The binder covered a patch of loops and strand edges, with a short stretch of helix, on a 3'-5' exonuclease from Bacillales. Acidic side chains lay there among tyrosines and aliphatic residues.

Target sequence: MKIFNGKVVCPRCDGNGLVYKSKITNLDLIIYICDECEACWKDEKIRLENFQDLTTFLESKGLTYKDAQIHDLGYEWKS

Starting minibinder, 81 residues: QNNFKKYYNYPADFLDKLIYRFIQRIQQRNIKYKNFLLRQGEAIMAKHEAAVAQGASKDVLKAIYQELRALKGFYRAALDQ

Predicted structure:
């Protein structure tokens, strides 16, 4: 897992995106999202083999992209 | 030779999602320059909507995407102070 200036680098877009922590409040679920390609992870283990697309993940939970209430918790979640 | 893994294109539908998400992220945060960022994000959104309505070329849509990327860089920097 690559860190740049205290922020986690997205492994899918190889330095173009940074991964921010968020909460999907209508699912009461913490999720980690690339701010560029919107790859997402359900835990802090940000690995290329583990991602889902945010839109695909939300659809699997019965939510459309715009129906999801996603609260941004910032980039400095990895200590 | 899988150099294409690192390159990604953005379809018009995806660009609208990226703009939408970014504006929501600005709105939810208590950050320096929030009103500037919101005004710029909303301007990018309006520019994208007009471009799509006019059937704008891929080059025009790519330029709008580059504006969004620049604004996102500013957002990240504003969080760091």
């Amino acid at each position: 897992m690559k860190i740049f200036n205290g922020k986690v680098v997205c492994p899918r877009c190889d330095g173009n995106g940074l991964v921010y922590k968020s909460k999907i409040t209508n699912l009461d679920l913490i999720i980690y999202i690339c701010d560029e390609c919107e790859a997402c992870w359900k835990d802090e283990k940000i690995r290329l083999e583990n991602f889902q697309d945010l839109t695909t993940f939300l659809e699997s939970k019965g939510l459309t992209y715009k129906d999801a209430q996603i609260h941004d918790l910032g980039y400095e979640w990895k200590s | 030779q899988n150099n294409f893994k690192k390159y990604y294109n953005y379809p018009a539908d995806f660009l609208d999602k990226l703009i939408y998400r970014f504006i929501q992220r600005i709105q939810q945060r208590n950050i320096k320059y929030k009103n500037f960022l919101l005004r710029q994000g909303e301007a990018i959104m309006a520019k994208h909507e007009a471009a799509v309505a006019q059937g704008a070329s891929k080059d025009v849509l790519k330029a709008i995407y580059q504006e969004l990327r620049a604004l996102k860089g500013f957002y990240r920097a504003a969080l760091d102070q």

All structures and binding outcomes below were computed by a predictive model, and none was measured. Each variant was made from the best design at that point, called the parent.

Q27K, N30R and K62M left the predicted hold on the target about as it was. None of these binder positions had a steady target contact before or after. The pose shifted, and binder R29 lost its salt bridge to target D72 while binder R21 settled against target E38. The parent was kept.

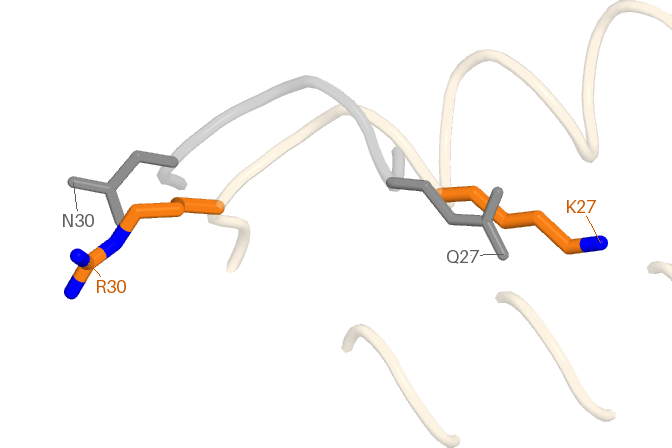
Q27K and N30R, with old side chains gray and new ones orange; target residues, blue in close-ups, were too distant to draw here. Each close-up shows one of several predicted models, with close polar atoms joined by dashes; some don't hold up in repeat predictions, and the text doesn't count them.

With Y20F and R21K in place, the modelled binder plausibly bound worse. In helix 2, F20 still lay against target Y65 and K66, and K21 kept the backbone hydrogen bond to target Y65 while adding one to A68. The cost may have arisen elsewhere, since binder K17 lost its hydrogen bond to target Y65 and binder K72 its packing against target D35.

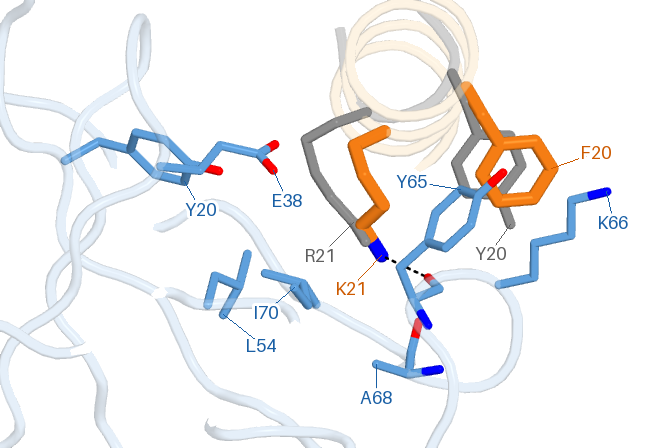
R21K and Y20F beside target E38, Y65, K66, A68 and I70.

With K6H, Y75Q and R76A, the binder was expected to bind far less tightly, and it could not be placed reliably. In the parent, binder Y75 hydrogen-bonded to target D72, and binder R76 reached target N16, L18, D35 and Y75. Losing these helix 4 side chains probably mattered more than changing K6, which had no steady contact.

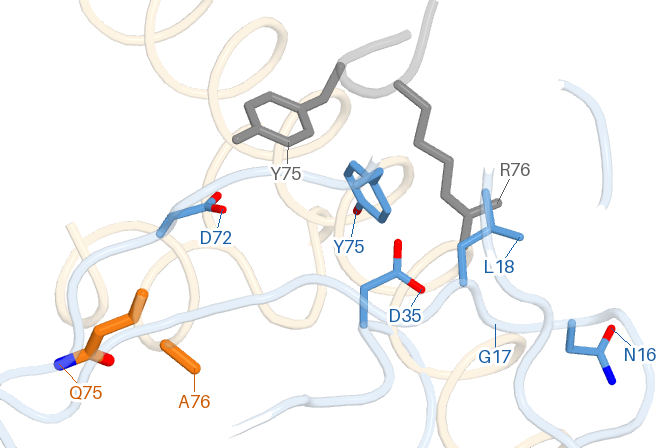
R76A and Y75Q laid onto the parent's pose, near target N16, L18, D35, D72 and Y75.

For K6M and F14W, predicted binding persisted essentially unchanged, and the parent stayed. Binder position 6 remained out of contact, and W14 gave up the packing of F14 against target C37, suggesting that this contact contributed little.

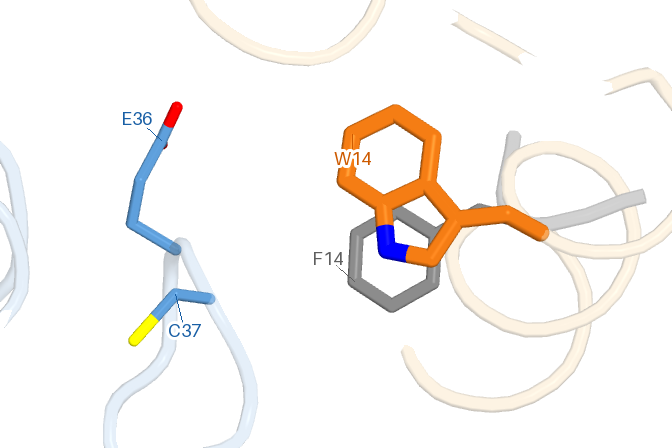
F14W beside target E36 and C37.

K17W, Y65K and Y75R left the predicted hold far looser, with no dependable pose. Binder K17 had contacted target Y65, while binder Y65 and Y75 had hydrogen-bonded to target E36 and D72, respectively. Placing positive charges near those acids was apparently not enough, although the bulky tryptophan could also have been responsible.

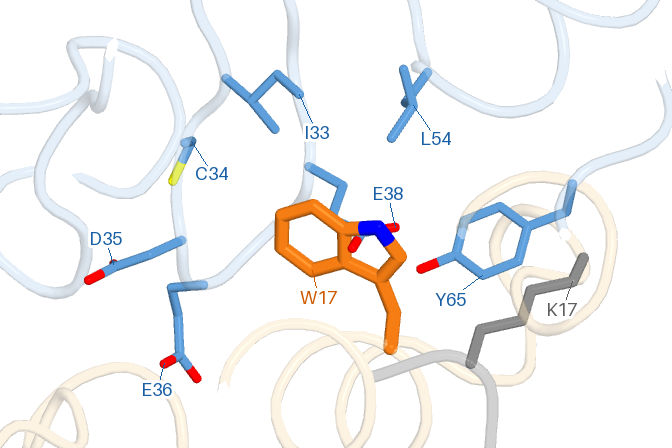
K17W laid onto the parent's pose, with target E36, E38, L54 and Y65.

With R25Y and D80K in place, the prediction was for much worse binding and an uncertain placement. Binder R25 had lain against target Y20 and Y75 while forming a salt bridge with D72, which a neutral tyrosine cannot do. D80K put a positive charge where the binder had paired with target K7. Either change could have hurt.

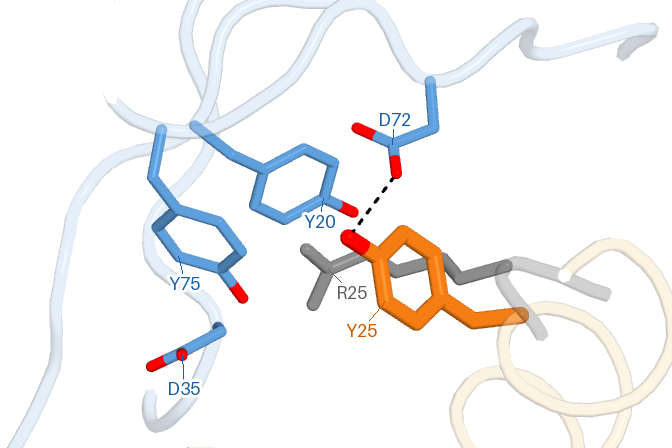
R25Y among target Y20, D35, D72 and Y75.

With N3F, K17Q and R29H, the binder was expected to bind more tightly, and this variant became the parent. In helix 1, F3 packed against target R12 and C37, where asparagine had made no steady contact. Q17 stayed against target Y65 but now hydrogen-bonded to T55. H29, in a loop, exchanged a salt bridge with target D72 for a hydrogen bond. The added packing and neutral polar contacts may have outweighed losses at binder K72 and Y75, but no single mutation could be credited.

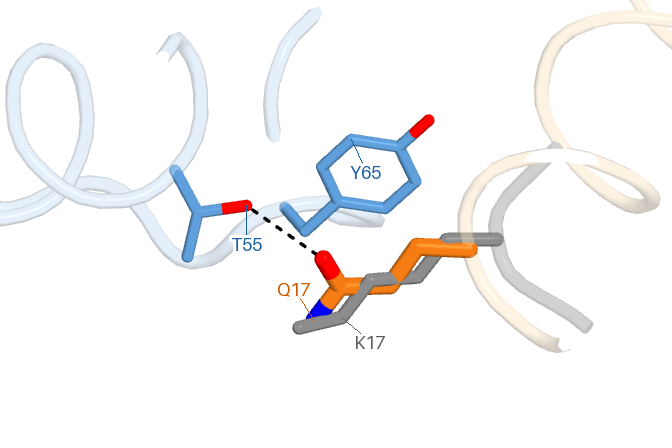
K17Q beside target T55 and Y65.

For R21F, K72Y and D80H, predicted binding deteriorated sharply relative to the new parent, and no trustworthy pose emerged. Binder R21 had rested on target E38 and I70, K72 had bonded to the backbone of target D35, and D80 had paired with target K7. Rigid rings may have fitted these sites poorly.

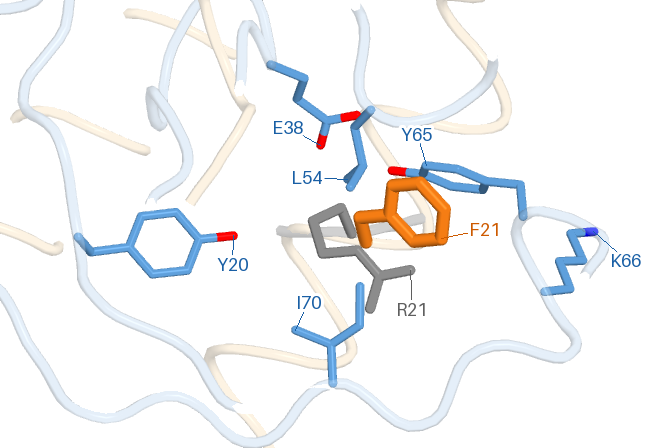
R21F laid onto the parent's pose, among target Y20, E38, L54, Y65 and I70.

R21E, R69F and R76K left the computed hold far looser and the pose unresolved. R21E brought an acid toward target E38, R69F removed a salt bridge to target E36, and R76K shortened the side chain that had reached target N16 and D35. The net loss of positive charge probably suited this acidic surface badly.

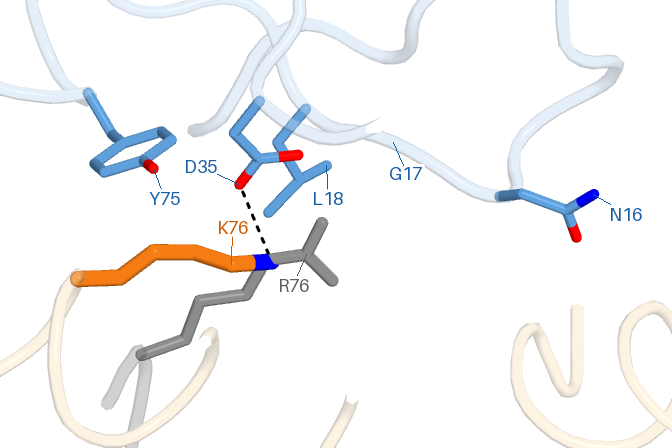
R76K beside target N16, L18, D35 and Y75.

With R21I and D80T in place, the modelled binder plausibly bound about the same, so the parent was retained. I21 only grazed target Y20, E38, L54, Y65 and I70, and T80 only brushed target K7. Neither the arginine's backbone hydrogen bond nor the aspartate's salt bridge therefore appeared essential. Removing binder D80 may also have eased repulsion from target E76.

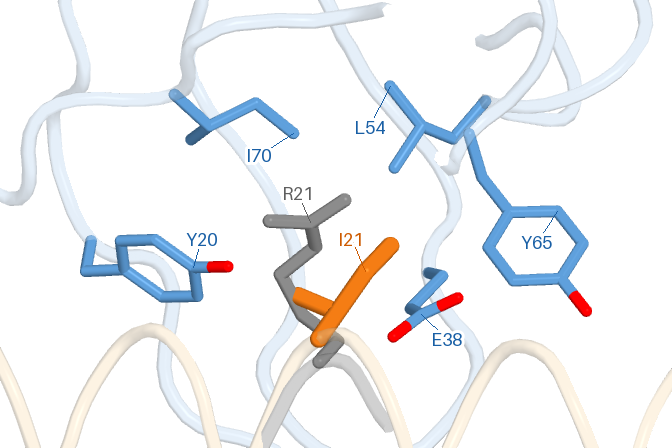
R21I among target Y20, E38, L54, Y65 and I70.

With Y20F, R21E and Q28K, the binder was expected to bind far less tightly, and its position was uncertain. Binder Y20 had lain against target Y65 and K66. Binder Q28 had hydrogen-bonded to the backbone of target I70 and D72, using an amide that can both donate and accept, whereas lysine only donates. E21 may again have been repelled by target E38.

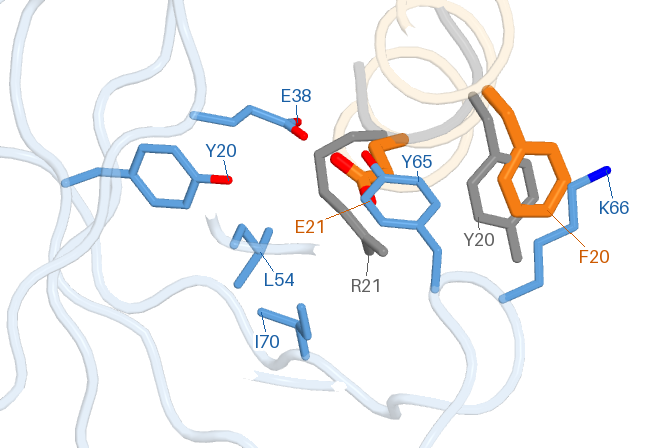
R21E and Y20F laid onto the parent's pose, near target E38, Y65, K66 and I70.

For Y8F and K72I, predicted binding improved, and both mutations were carried forward. Binder Y8, in a loop, had only skimmed target R12, and F8 made no steady contact. In helix 4, I72 packed against target D35 in place of the lysine's backbone hydrogen bond. Binder L18 gained packing against target E36, binder Y65 moved its hydrogen bond to that residue's backbone, and binder Y75 recovered its bond to target D72. A compact hydrophobic side chain may have let the helix seat better, though K72I was not tested alone.

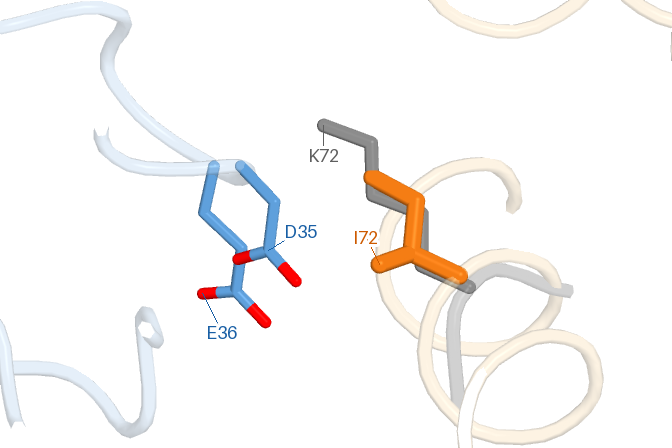
K72I beside target D35 and E36.

A70T and G73M left the predicted hold much as it was and were not adopted. Neither helix 4 position engaged the target steadily, before or after. Binder F3 picked up packing against target R12 without evident benefit.

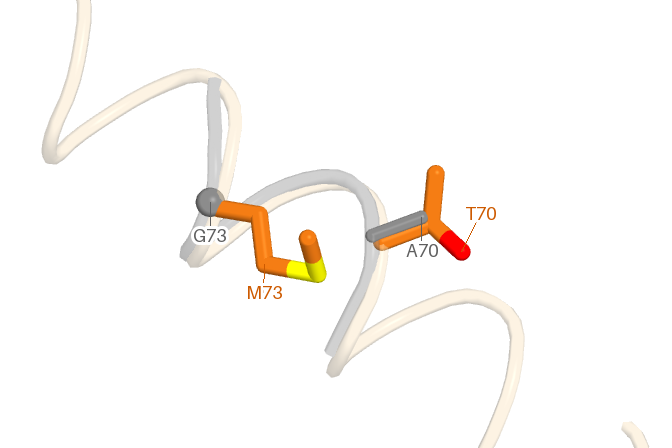
A70T and G73M, with no target residue near enough to draw.

With F14V, H29E and D80S in place, the model pointed to much worse binding and gave no reliable pose. The parent's side chains had contacted target C37, D72 and K7, respectively. Because other changes at binder positions 14 and 80 had been tolerated, repulsion between binder E29 and target D72 was the likeliest explanation.

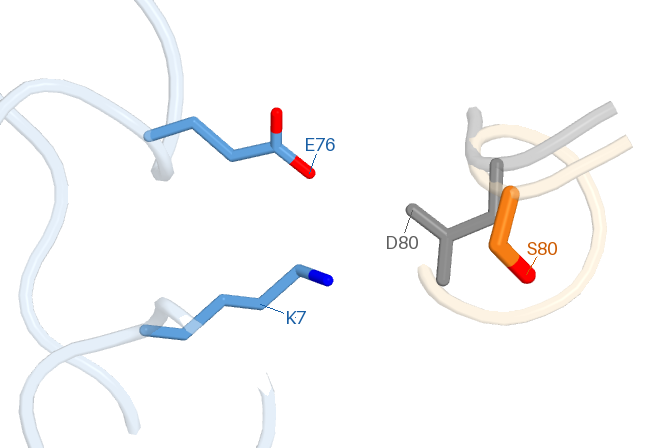
D80S laid onto the parent's pose, near target K7 and E76.

With Q17Y and Q28R, the binder was expected to bind far less tightly and could not be positioned with confidence. Binder Q17 had hydrogen-bonded to target T55, and binder Q28 to the backbone of target I70 and D72. The larger replacements probably could not reproduce the geometry of those amides.

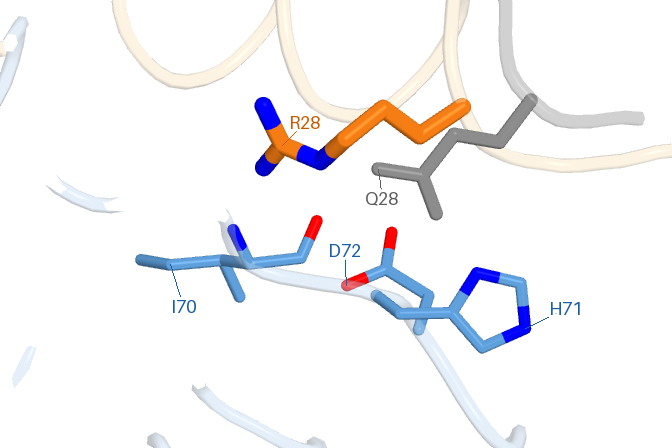
Q28R beside target I70, H71 and D72.

For R21V, Y65R and L79I, predicted binding deteriorated greatly, leaving no credible pose. Binder R21 had packed against target E38 and I70, binder Y65 had bonded to the backbone of target E36, and binder L79 had rested on target Y75. Since isoleucine had been tolerated at position 21, the helix 4 mutations were suspects, but valine could not be excluded.

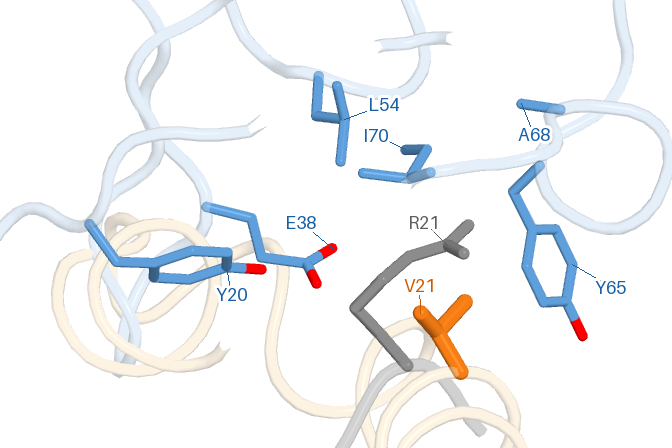
R21V laid onto the parent's pose, among target Y20, E38, L54, Y65 and I70.

D16Y, G41A and I72K left the predicted hold looser. Binder Y16 gained a hydrogen bond and packing with target K66, and position 41 in helix 3 stayed out of contact. Restoring lysine brought back the backbone bond to target D35 and undid the contacts that binder L18, Y65 and Y75 had gained alongside I72. This reversal supported a preference for isoleucine without isolating it.

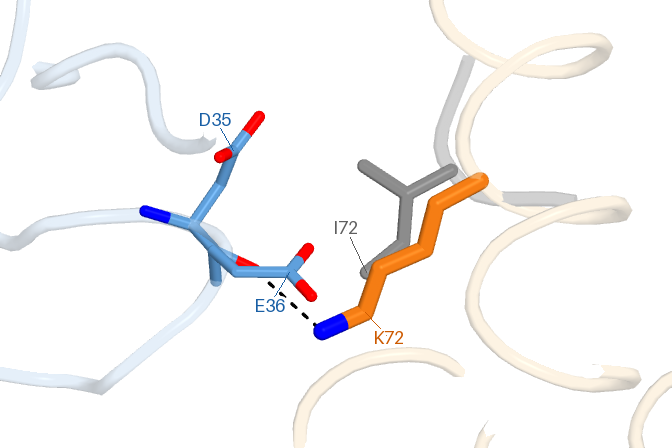
I72K beside target D35 and E36.

With L18F, I72R and R76K in place, the modelled binder plausibly bound far worse. F18 extended its packing to target D35, and R72 added a salt bridge to target E36. K76 kept a salt bridge to target D35 but lost the arginine's contacts with target N16, L18, E36 and Y75. Charge alone seemed unable to replace the broad guanidinium group, although crowding by F18 or R72 was also possible.

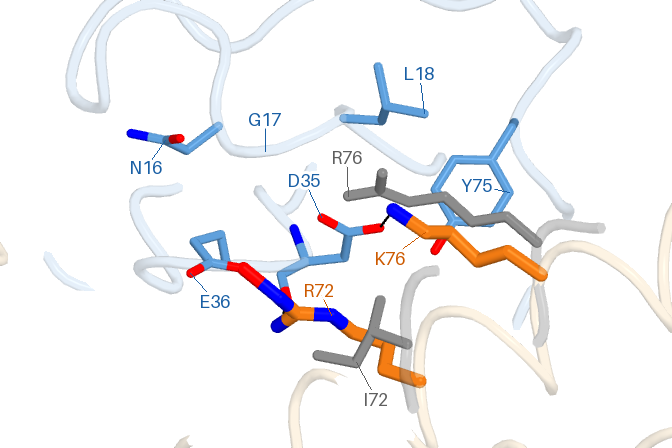
R76K and I72R with target N16, L18, D35, E36 and Y75.

With Y75K and R76N, the binder was expected to bind far less tightly. K75 paired with target D35 instead of bonding to D72. N76 still reached target N16 and L18 but could not form the salt bridges to D35 and E36. The pose shifted, and despite some new contacts, binder F14, L18 and Q28 lost contacts with target C37, E36 and I70, respectively. The original pair may have helped keep both helices in register.

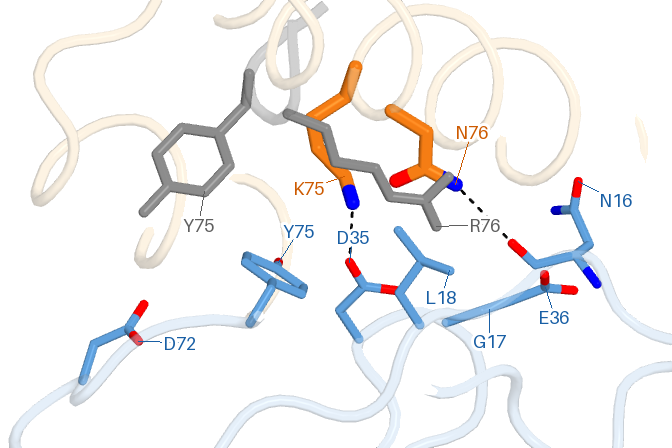
R76N and Y75K with target N16, L18, D35, E36 and D72.

The best design overall carried N3F, Y8F, K17Q, R29H and K72I. It was predicted to bind far better than the starting design, with a confidently modelled interface.

Final sequence: QNFFKKYFNYPADFLDQLIYRFIQRIQQHNIKYKNFLLRQGEAIMAKHEAAVAQGASKDVLKAIYQELRALIGFYRAALDQ

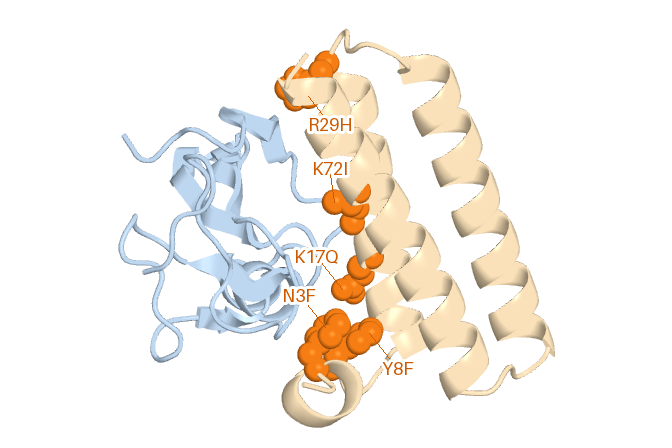
The final complex, with the target pale blue, the binder pale orange and the side chains that differ from the start as orange spheres.

The predictions favored an interface carried by binder helices 2 and 4. Toward the target's acids they favored arginines, with binder R25 at target D72, R69 at target E36, and R76 spanning target D35 and E36 while reaching the N16 backbone. Neutral hydrogen-bonding side chains suited the neighboring sites: binder Q17 at target T55, Q28 along the target's I70 and D72 backbone, binder H29 and Y75 at target D72, and binder Y65 at the target's E36 backbone. Packing came from binder L18, Y20, I72 and L79, and designs with isoleucine at 72 fared better than those with lysine or arginine.

Binder positions 14, 21 and 80 tolerated some substitutions, and F3 and F8 had no steady contact in the final model. The predictions disfavored variants with acids at binder positions 21 or 29, long basic side chains in place of Q28, or replacements of binder R25, Y65, R69, Y75 or R76. Because the mutations always came in groups, each preference for a single position remained an inference.